# Mutating a minibinder against a DUF11 domain-containing protein

The target is a DUF11 domain-containing protein from Chloroflexota.

Target sequence: MPDNKTITDPVAEIAERALRKTSVLNLAGWDGSDQRYVFVAPYDCNIDQVQIVSDTGVAASDTNYYAFQVQNLTQAEALLASAKTTESTGGTAITADVAYTLDPDQNAVVDDGDVIELQVTETGVATDLTSAEILVVVEYT

Starting binder: NSSDDSGLSLEEHRSLYRRQGELLELFVRQGRLSESDPAFQEAYRAAVEGAKAETPPSAATRKRRAEAMRRAVKRAQ

Computed backbone of the complex, before any changes:
Amino acid sequence: MPDNKTITDPVAEIAERALRKTSVLNLAGWDGSDQRYVFVAPYDCNIDQVQIVSDTGVAASDTNYYAFQVQNLTQAEALLASAKTTESTGGTAITADVAYTLDPDQNAVVDDGDVIELQVTETGVATDLTSAEILVVVEYT
Amino acid sequence: NSSDDSGLSLEEHRSLYRRQGELLELFVRQGRLSESDPAFQEAYRAAVEGAKAETPPSAATRKRRAEAMRRAVKRAQ
């Protein structure tokens, strides 16, 4: 059974999952720092997760790494209190073909029409992803 | 306990508003929004204001700019 917070109202849990939506976008890869539009809110909603899937991995490195932030371009807000990085210390490598997840922990409620960006910042010379196949998935309710 | 809970520095705000302006320009190039549309004009002016600001925007200012931008994005759809 799931933990205590999920078992007391299974009808509400099923209804919530039925309302969960995904927006899927194929993006050209990048080399260096970049910013990409990934979602326009179709109504007032909560951004539950952003996933990046790359067919090219990015090894963990404290010297040569990417930092990923999710920004609400419209409201001028960051959705991650701390960017997720591919650093060896405190970060996570991108594994080829495996979802790399960004989990909003602030400002995740967005308004109808808000534009959401993925911000990529390079430190050093991180893996060149220009030829990678990149998929971005935005989960929202 | 700050009144600015955006999670962005001044320079991050300026960069983000610059990108709002760039998105509005893109909508015009694609024919999705007219330069003469009041929604474009209001949002574009707000974006330029934010891109040039010398202090972080207040919550009220961010809300006003967000409303303008949202209206323009809706018109472009």

All structures and outcomes here are computed predictions, and real binding may differ.

## The binder's helices and the target loop around Thr74

Problem: In the starting binder, our first baseline, Tyr17 rests on target Ala76, Gln20 hydrogen-bonds to the backbone of target Leu73 and Thr74, and Arg62 grazes target Gln75 through Glu77. Is binding impaired by Tyr17Phe + Gln20Asn + Arg62Glu?

Solution: Yes, severely, the prediction says, and no reliable complex emerges. Asparagine may be too short to reach that backbone, though any of the mutations could be responsible.

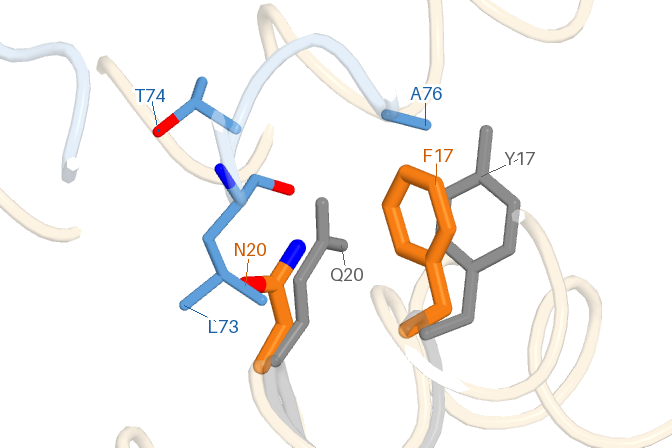
Gln20Asn and Tyr17Phe overlaid on the baseline pose near target Leu73, Thr74 and Ala76, with old side chains gray, new ones orange and target residues blue. These views use one predicted model apiece and draw its polar contacts as dashes; the text follows the consensus of the predictions, so the two can differ.

Problem: Binder loop residues Ser6 and Leu8 lie against target Glu77, Ser6 also pairs backbones with target Ala78, and Met69 in helix 3 touches target Thr74. Does Ser6Lys + Leu8Trp + Met69Tyr weaken or strengthen the association?

Solution: It greatly weakens the predicted association, leaving the binder's placement uncertain. All the replacements are larger, so crowding is plausible.

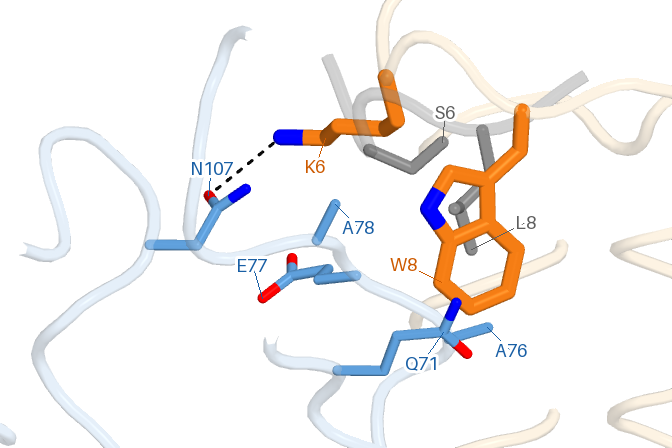
Ser6Lys and Leu8Trp near target Ala76, Glu77 and Ala78.

Problem: The binder's His13 contacts target Ala76, while its Gln20 and Met69 both meet target Thr74. Should I worry that His13Phe + Gln20Trp + Met69Gln might wreck binding?

Solution: Yes, binding is predicted to worsen sharply, with no dependable pose. One suspect is tryptophan, which cannot reproduce the hydrogen bonding of glutamine's amide.

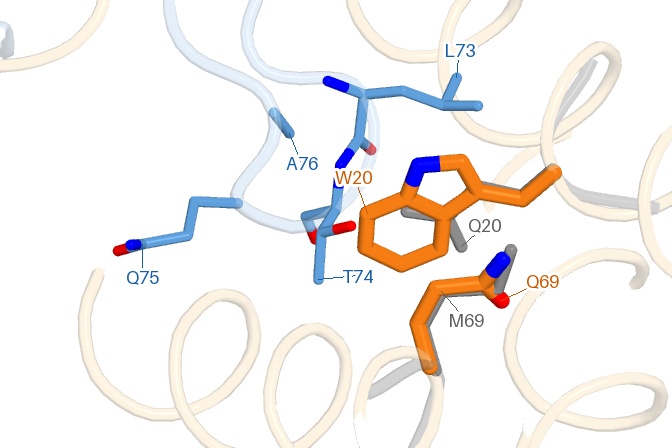
Gln20Trp and Met69Gln overlaid on the baseline pose near target Leu73 and Thr74.

Problem: Binder Leu16 sits against target Leu73 and Ala76, and binder Arg70 forms salt bridges with target Asp111 and Asp114. Where does Leu16Arg + Arg70Lys stand relative to the baseline?

Solution: Far behind in the modelling, without a convincing complex. Arginine may be too long for position 16, and lysine may span the aspartates less well than arginine's broad tip.

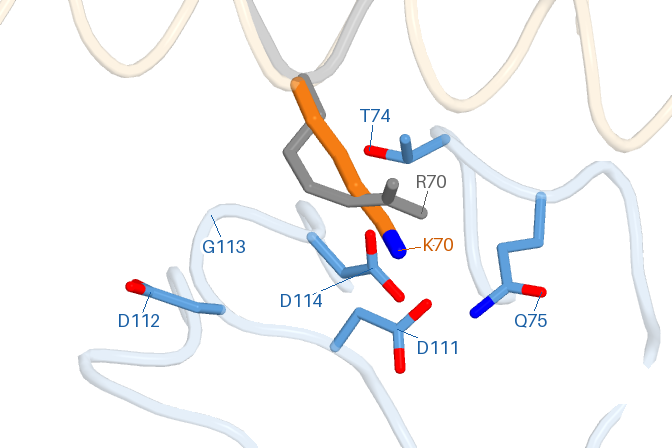
Arg70Lys overlaid on the baseline pose near target Asp111 and Asp114.

Problem: Binder Tyr17 touches target Ala76, binder Ala66 nestles against target Thr74 and Gln75, and binder Val73 brushes target Gly113 and Val115. Is binding impaired by Tyr17Leu + Ala66Thr + Val73Arg?

Solution: Yes, predicted binding falls steeply and the docking becomes unreliable. Helix 3 may lack room for larger side chains here.

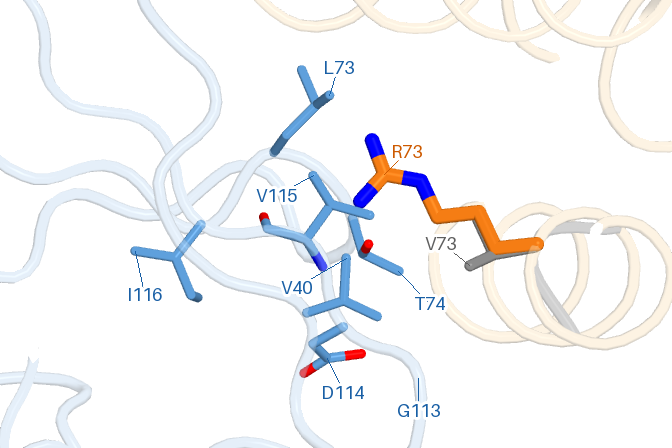
Val73Arg overlaid on the baseline pose near target Gly113, Asp114 and Val115.

Problem: The binder's Gly7 skims target Ala78 and Gln106, its Arg62 skims target Gln75 through Glu77, and its Gln20 bonds to the target loop's backbone. Does Gly7Phe + Gln20Ile + Arg62Phe weaken or strengthen the association?

Solution: It is expected to weaken it drastically, and no pose is trustworthy. Isoleucine's side chain cannot hydrogen-bond, which may contribute.

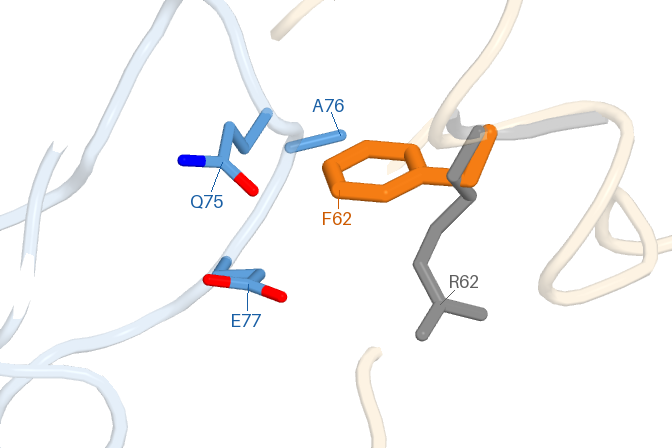
Arg62Phe overlaid on the baseline pose near target Gln75, Ala76 and Glu77.

## The target's strands and the binder's N-terminal loop

Problem: Binder Arg19, in helix 1, lies on target Gln35 and forms a salt bridge with target Glu117. Binder Asp5 grazes target Asn107, and binder Met69 touches target Thr74. Should I worry about Asp5His + Arg19Trp + Met69Tyr?

Solution: Yes, the computed result is much worse, with no clear binding mode. Tryptophan offers Glu117 no countercharge, although Met69Tyr, shared with step 2, is also suspect.

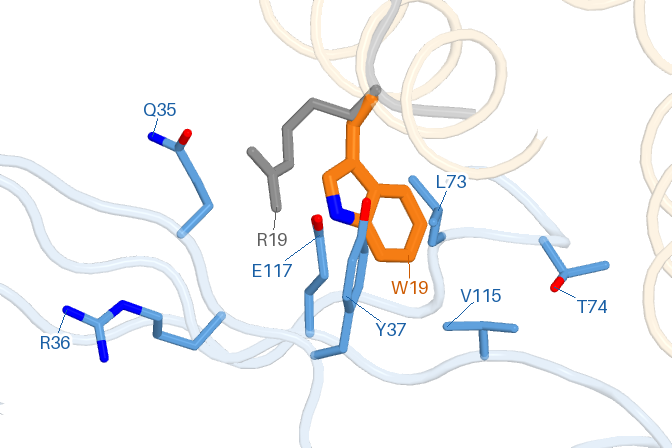
Arg19Trp overlaid on the baseline pose near target Gln35, Tyr37 and Glu117.

Problem: Binder Asp5 is just within reach of target Asn107, binder Ser6 pairs with target Ala78, and binder Gln20 holds target Leu73 and Thr74. Where does Asp5Ser + Ser6Ile + Gln20Ile stand?

Solution: Far behind the baseline in predicted binding, and its position is unresolved. Gln20Ile recurs from step 6, strengthening the suspicion that the amide matters.

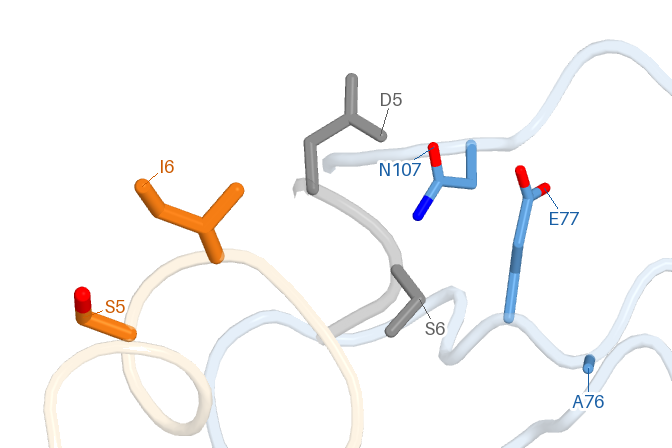
Ser6Ile and Asp5Ser overlaid on the baseline pose near target Glu77 and Asn107.

Problem: Binder Leu23 leans on target Tyr37, while binder Tyr17 and, more lightly, Arg62 touch target Ala76. Is binding impaired by Tyr17Trp + Leu23Trp + Arg62Phe?

Solution: Yes, heavily, according to the prediction, which yields no credible complex. Tryptophan's double ring may be too bulky at either position.

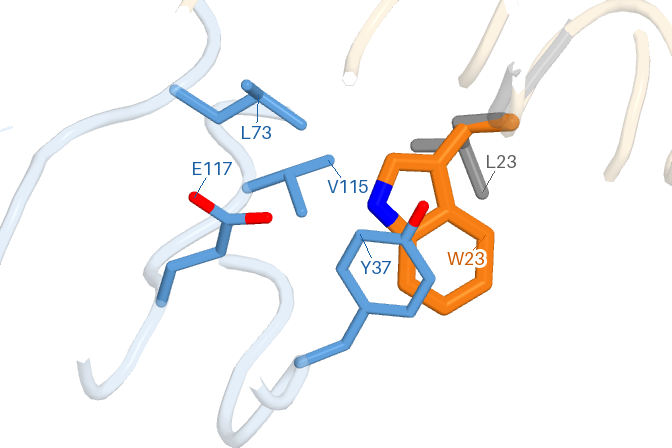
Leu23Trp overlaid on the baseline pose near target Tyr37 and Val115.

Problem: Binder Leu16 covers target Leu73 and Ala76, and binder Ala66 and Met69 flank target Thr74. Does Leu16Tyr + Ala66Leu + Met69Gln weaken or strengthen the association?

Solution: It weakens the modelled association greatly, and the pose is doubtful. Added bulk at binder positions 16 and 66 could hold the helices away from the target loop.

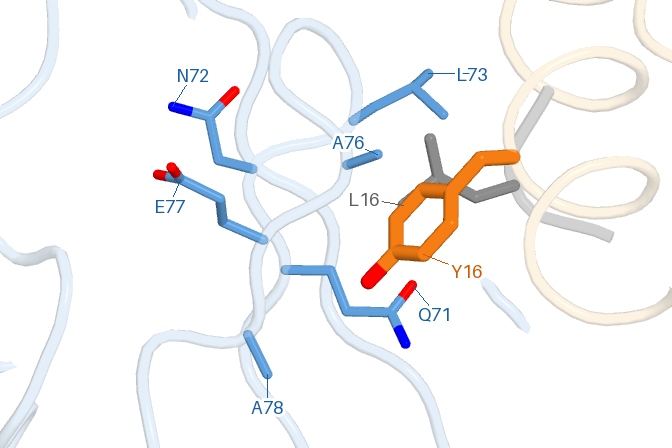
Leu16Tyr near target Gln71, Leu73 and Ala76.

Problem: Binder Leu8 lies along target Ala76 through Ala78, and binder Arg19 pairs with target Glu117. Might Leu8Met + Arg19Lys wreck binding?

Solution: Yes, a large loss is predicted, with no reliable docking. Lysine keeps the charge, so arginine's reach and flat, hydrogen-bonding tip may matter, unless Leu8Met is responsible.

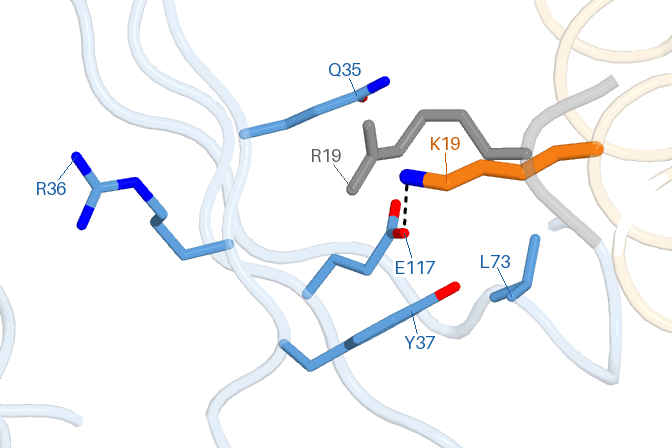
Arg19Lys near target Gln35, Tyr37 and Glu117.

## Around target Gln71 to Ala76

Problem: Binder His13 touches target Ala76, binder Met69 touches target Thr74, and binder Glu54, in a loop, has no lasting target contact. Where does His13Phe + Glu54Lys + Met69Leu stand?

Solution: Far behind the baseline in the prediction, with no settled pose. The contacts do not explain why.

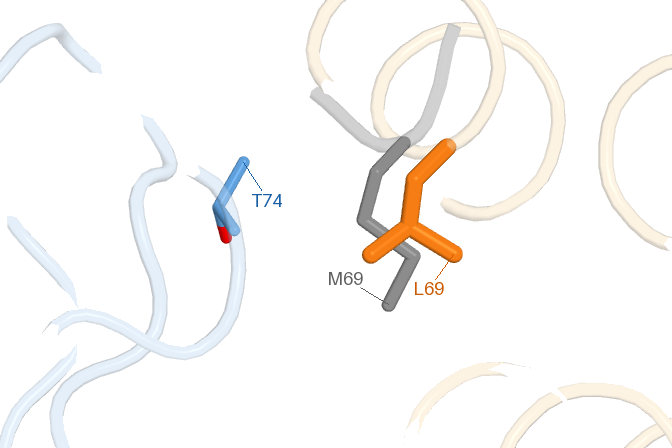
Met69Leu beside target Thr74.

Problem: Binder Asp5 grazes target Asn107, binder Leu16 rests on target Leu73 and Ala76, and binder Ala60 in helix 3 makes no regular contact. Is binding impaired by Asp5Ser + Leu16Asn + Ala60Glu?

Solution: Not at all; predicted binding is enhanced, and this variant becomes the baseline. Asn16 keeps leucine's packing and adds hydrogen bonds to target Gln71 and the backbone of target Leu73. Ser5 makes a backbone hydrogen bond to target Asn107, while Glu60 stays clear. Binder Arg62 gains a bond to the backbone of target Gln75, and binder Tyr17 loosens from target Ala76.

Asparagine probably suits this spot because it is near leucine's size yet can satisfy nearby polar groups, though its contribution is not isolated.

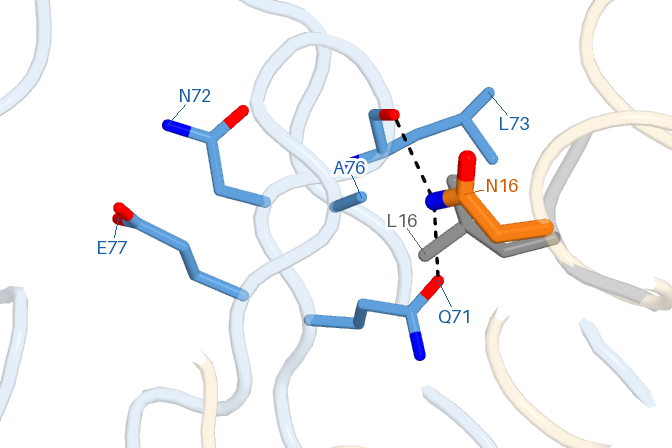
Leu16Asn near target Gln71, Leu73 and Ala76.

Problem: In the new baseline, binder Ser6 still pairs with target Ala78, binder Tyr17 only brushes target Ala76, and binder Ala66 meets target Thr74 and Gln75. Does Ser6Ala + Tyr17Glu + Ala66Ser weaken or strengthen the association?

Solution: It weakens the computed association greatly, and the binder shifts. Ser66 hydrogen-bonds to the backbone of target Thr74, but binder Gln20 loses its own bond there. Ala6 and Glu17 disengage, and binder Ser5 and Leu8 release target Asn107 and Glu77, respectively. The new bond apparently cannot repay those losses.

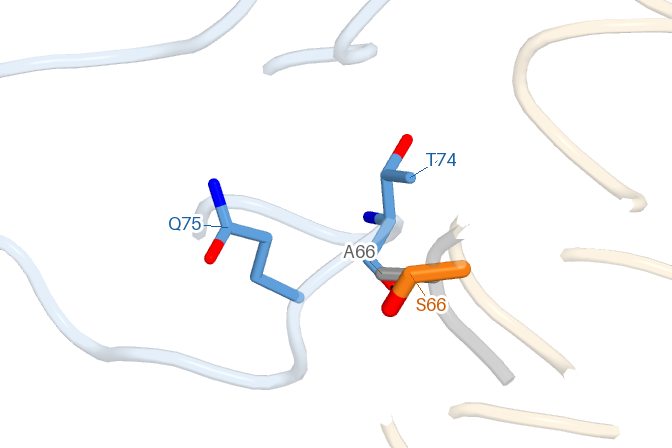
Ala66Ser near target Thr74 and Gln75.

## Target Tyr37, Glu117 and the aspartate loop

Problem: Binder Leu8 contacts target Gln71, Ala76 and Glu77, binder Arg19 engages target Gln35, Tyr37 and Glu117, and binder Gln20 holds the target loop's backbone. Should I worry about Leu8Met + Arg19Lys + Gln20Phe?

Solution: Yes, binding is expected to worsen sharply, and no pose is convincing. This repeats step 11's mutations and removes Gln20's amide too, probably disturbing neighboring anchors.

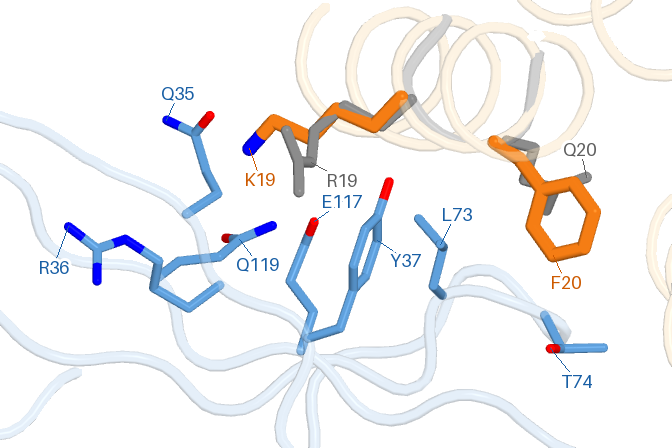
Gln20Phe and Arg19Lys overlaid on the baseline pose near target Leu73, Thr74 and Glu117.

Problem: Binder Ser6 lies on target Glu77, binder Arg19 bonds to target Gln35 and Glu117, and binder Ala66 adjoins target Thr74. Where does Ser6Asn + Arg19Thr + Ala66Ser stand?

Solution: Far behind the baseline in modelled binding, with its placement in doubt. Short, neutral threonine is unlikely to replace the salt bridge, but Ala66Ser also features in step 14's decline.

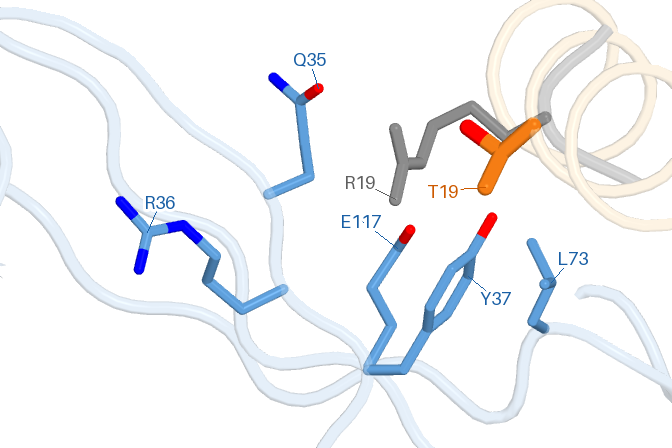
Arg19Thr overlaid on the baseline pose near target Gln35 and Glu117.

Problem: Binder Phe27 in helix 1 has no persistent target contact, while binder Lys74 in helix 3 forms a salt bridge with target Asp112. Is binding impaired by Phe27Leu + Lys74Arg?

Solution: No, it is predicted to improve, so both mutations join the baseline. Leu27 stays off the target and Arg74 merely grazes target Asp112. The contacts do not explain the gain, but that salt bridge appears dispensable.

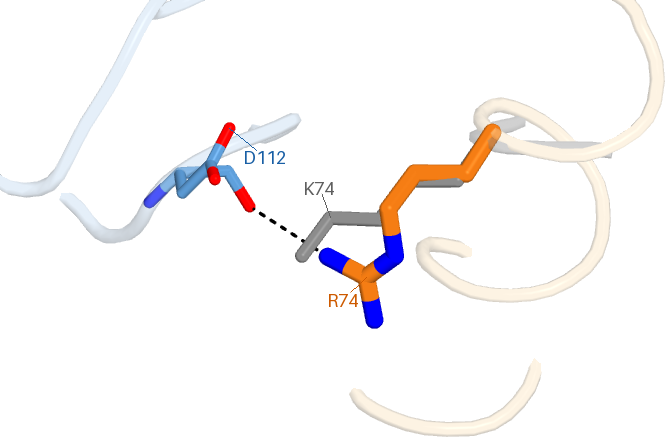
Lys74Arg beside target Asp112.

Problem: Binder His13 now only skims target Ala76, binder Leu23 lies on target Tyr37 and Val115, and binder Met69 touches target Thr74. Does His13Phe + Leu23Phe + Met69Leu weaken or strengthen the association?

Solution: It strengthens the predicted association and becomes the baseline. Phe23 keeps leucine's partners, reaches target Val40 and adds a backbone hydrogen bond with target Tyr37. Phe13 settles on target Ala76, and Leu69 stays on target Thr74. Binder Arg19 gains hydrogen bonds with target Gln35 and Tyr37, while binder Ser5 and Ser6 let go.

A single aromatic ring plausibly fills the hydrophobic strand patch well. Credit remains shared, however, and His13Phe and Met69Leu fare badly in step 12, so context evidently matters.

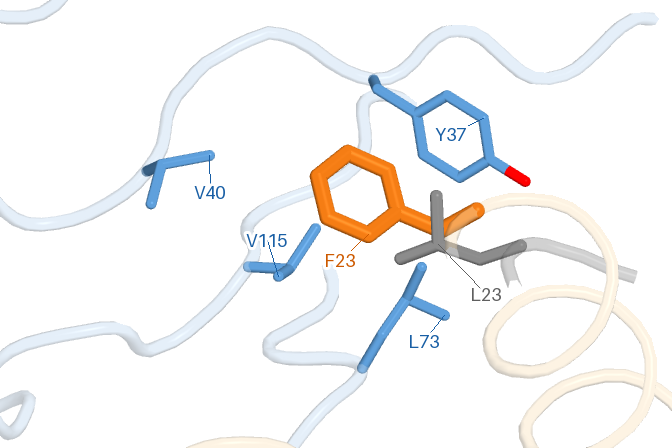
Leu23Phe near target Tyr37, Val40 and Val115.

Problem: Binder Arg18 just reaches target Gln35. Binder Arg19 hydrogen-bonds to target Gln35 and Tyr37, rests on target Leu73 and pairs with target Glu117. Might Arg18Phe + Arg19Ala wreck binding?

Solution: Yes, predicted binding drops steeply, so the baseline stands. Phe18 makes no lasting contact, and Ala19 retains only target Leu73. Binder Phe23 also slips off target Val40, and binder Val73 off target Gly113. Losing Arg19's polar network is the likeliest cause.

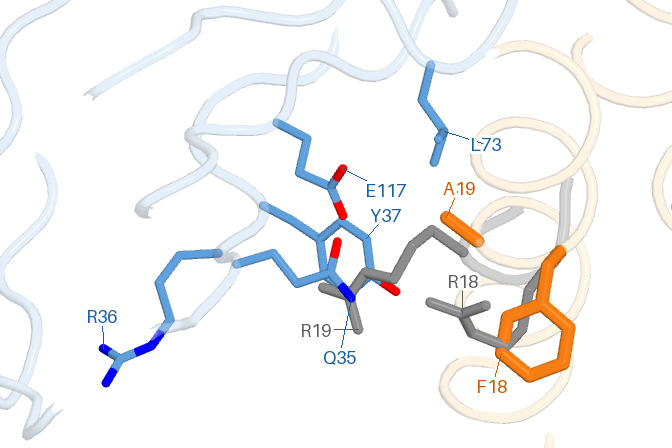
Arg19Ala and Arg18Phe near target Gln35, Tyr37 and Glu117.

## What this target wants

The best design comes from step 18 and carries Asp5Ser + His13Phe + Leu16Asn + Leu23Phe + Phe27Leu + Ala60Glu + Met69Leu + Lys74Arg. It is predicted to bind far better than the start, with a confidently modelled interface.

Final binder: NSSDSSGLSLEEFRSNYRRQGEFLELLVRQGRLSESDPAFQEAYRAAVEGAKAETPPSAETRKRRAEALRRAVRRAQ

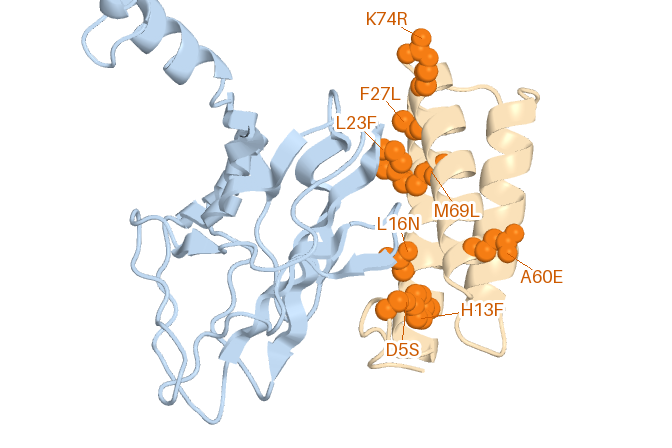
The final complex, with the target pale blue, the binder pale orange and side chains that differ from the start as orange spheres.

On binder helix 1, the predictions favor small polar Asn16 for target Gln71 and the Leu73 backbone, Arg19 for target Gln35, Tyr37 and Glu117, and Gln20 for the backbone of target Leu73 and Thr74. Hydrophobic side chains surround them: binder Leu8 and Phe13 on target Ala76, and binder Phe23 and Leu26 on target Tyr37.

On binder helix 3, they favor small Ala66 and aliphatic Leu69 against target Thr74, Val73 against target Gly113, and positively charged Arg70 for target Asp111 and Asp114.

They argue against replacing binder Arg19 or Gln20, even conservatively, and against large side chains at binder position 16 or anything bigger than alanine at 66. Because every step combines mutations, these preferences are inferences about each position.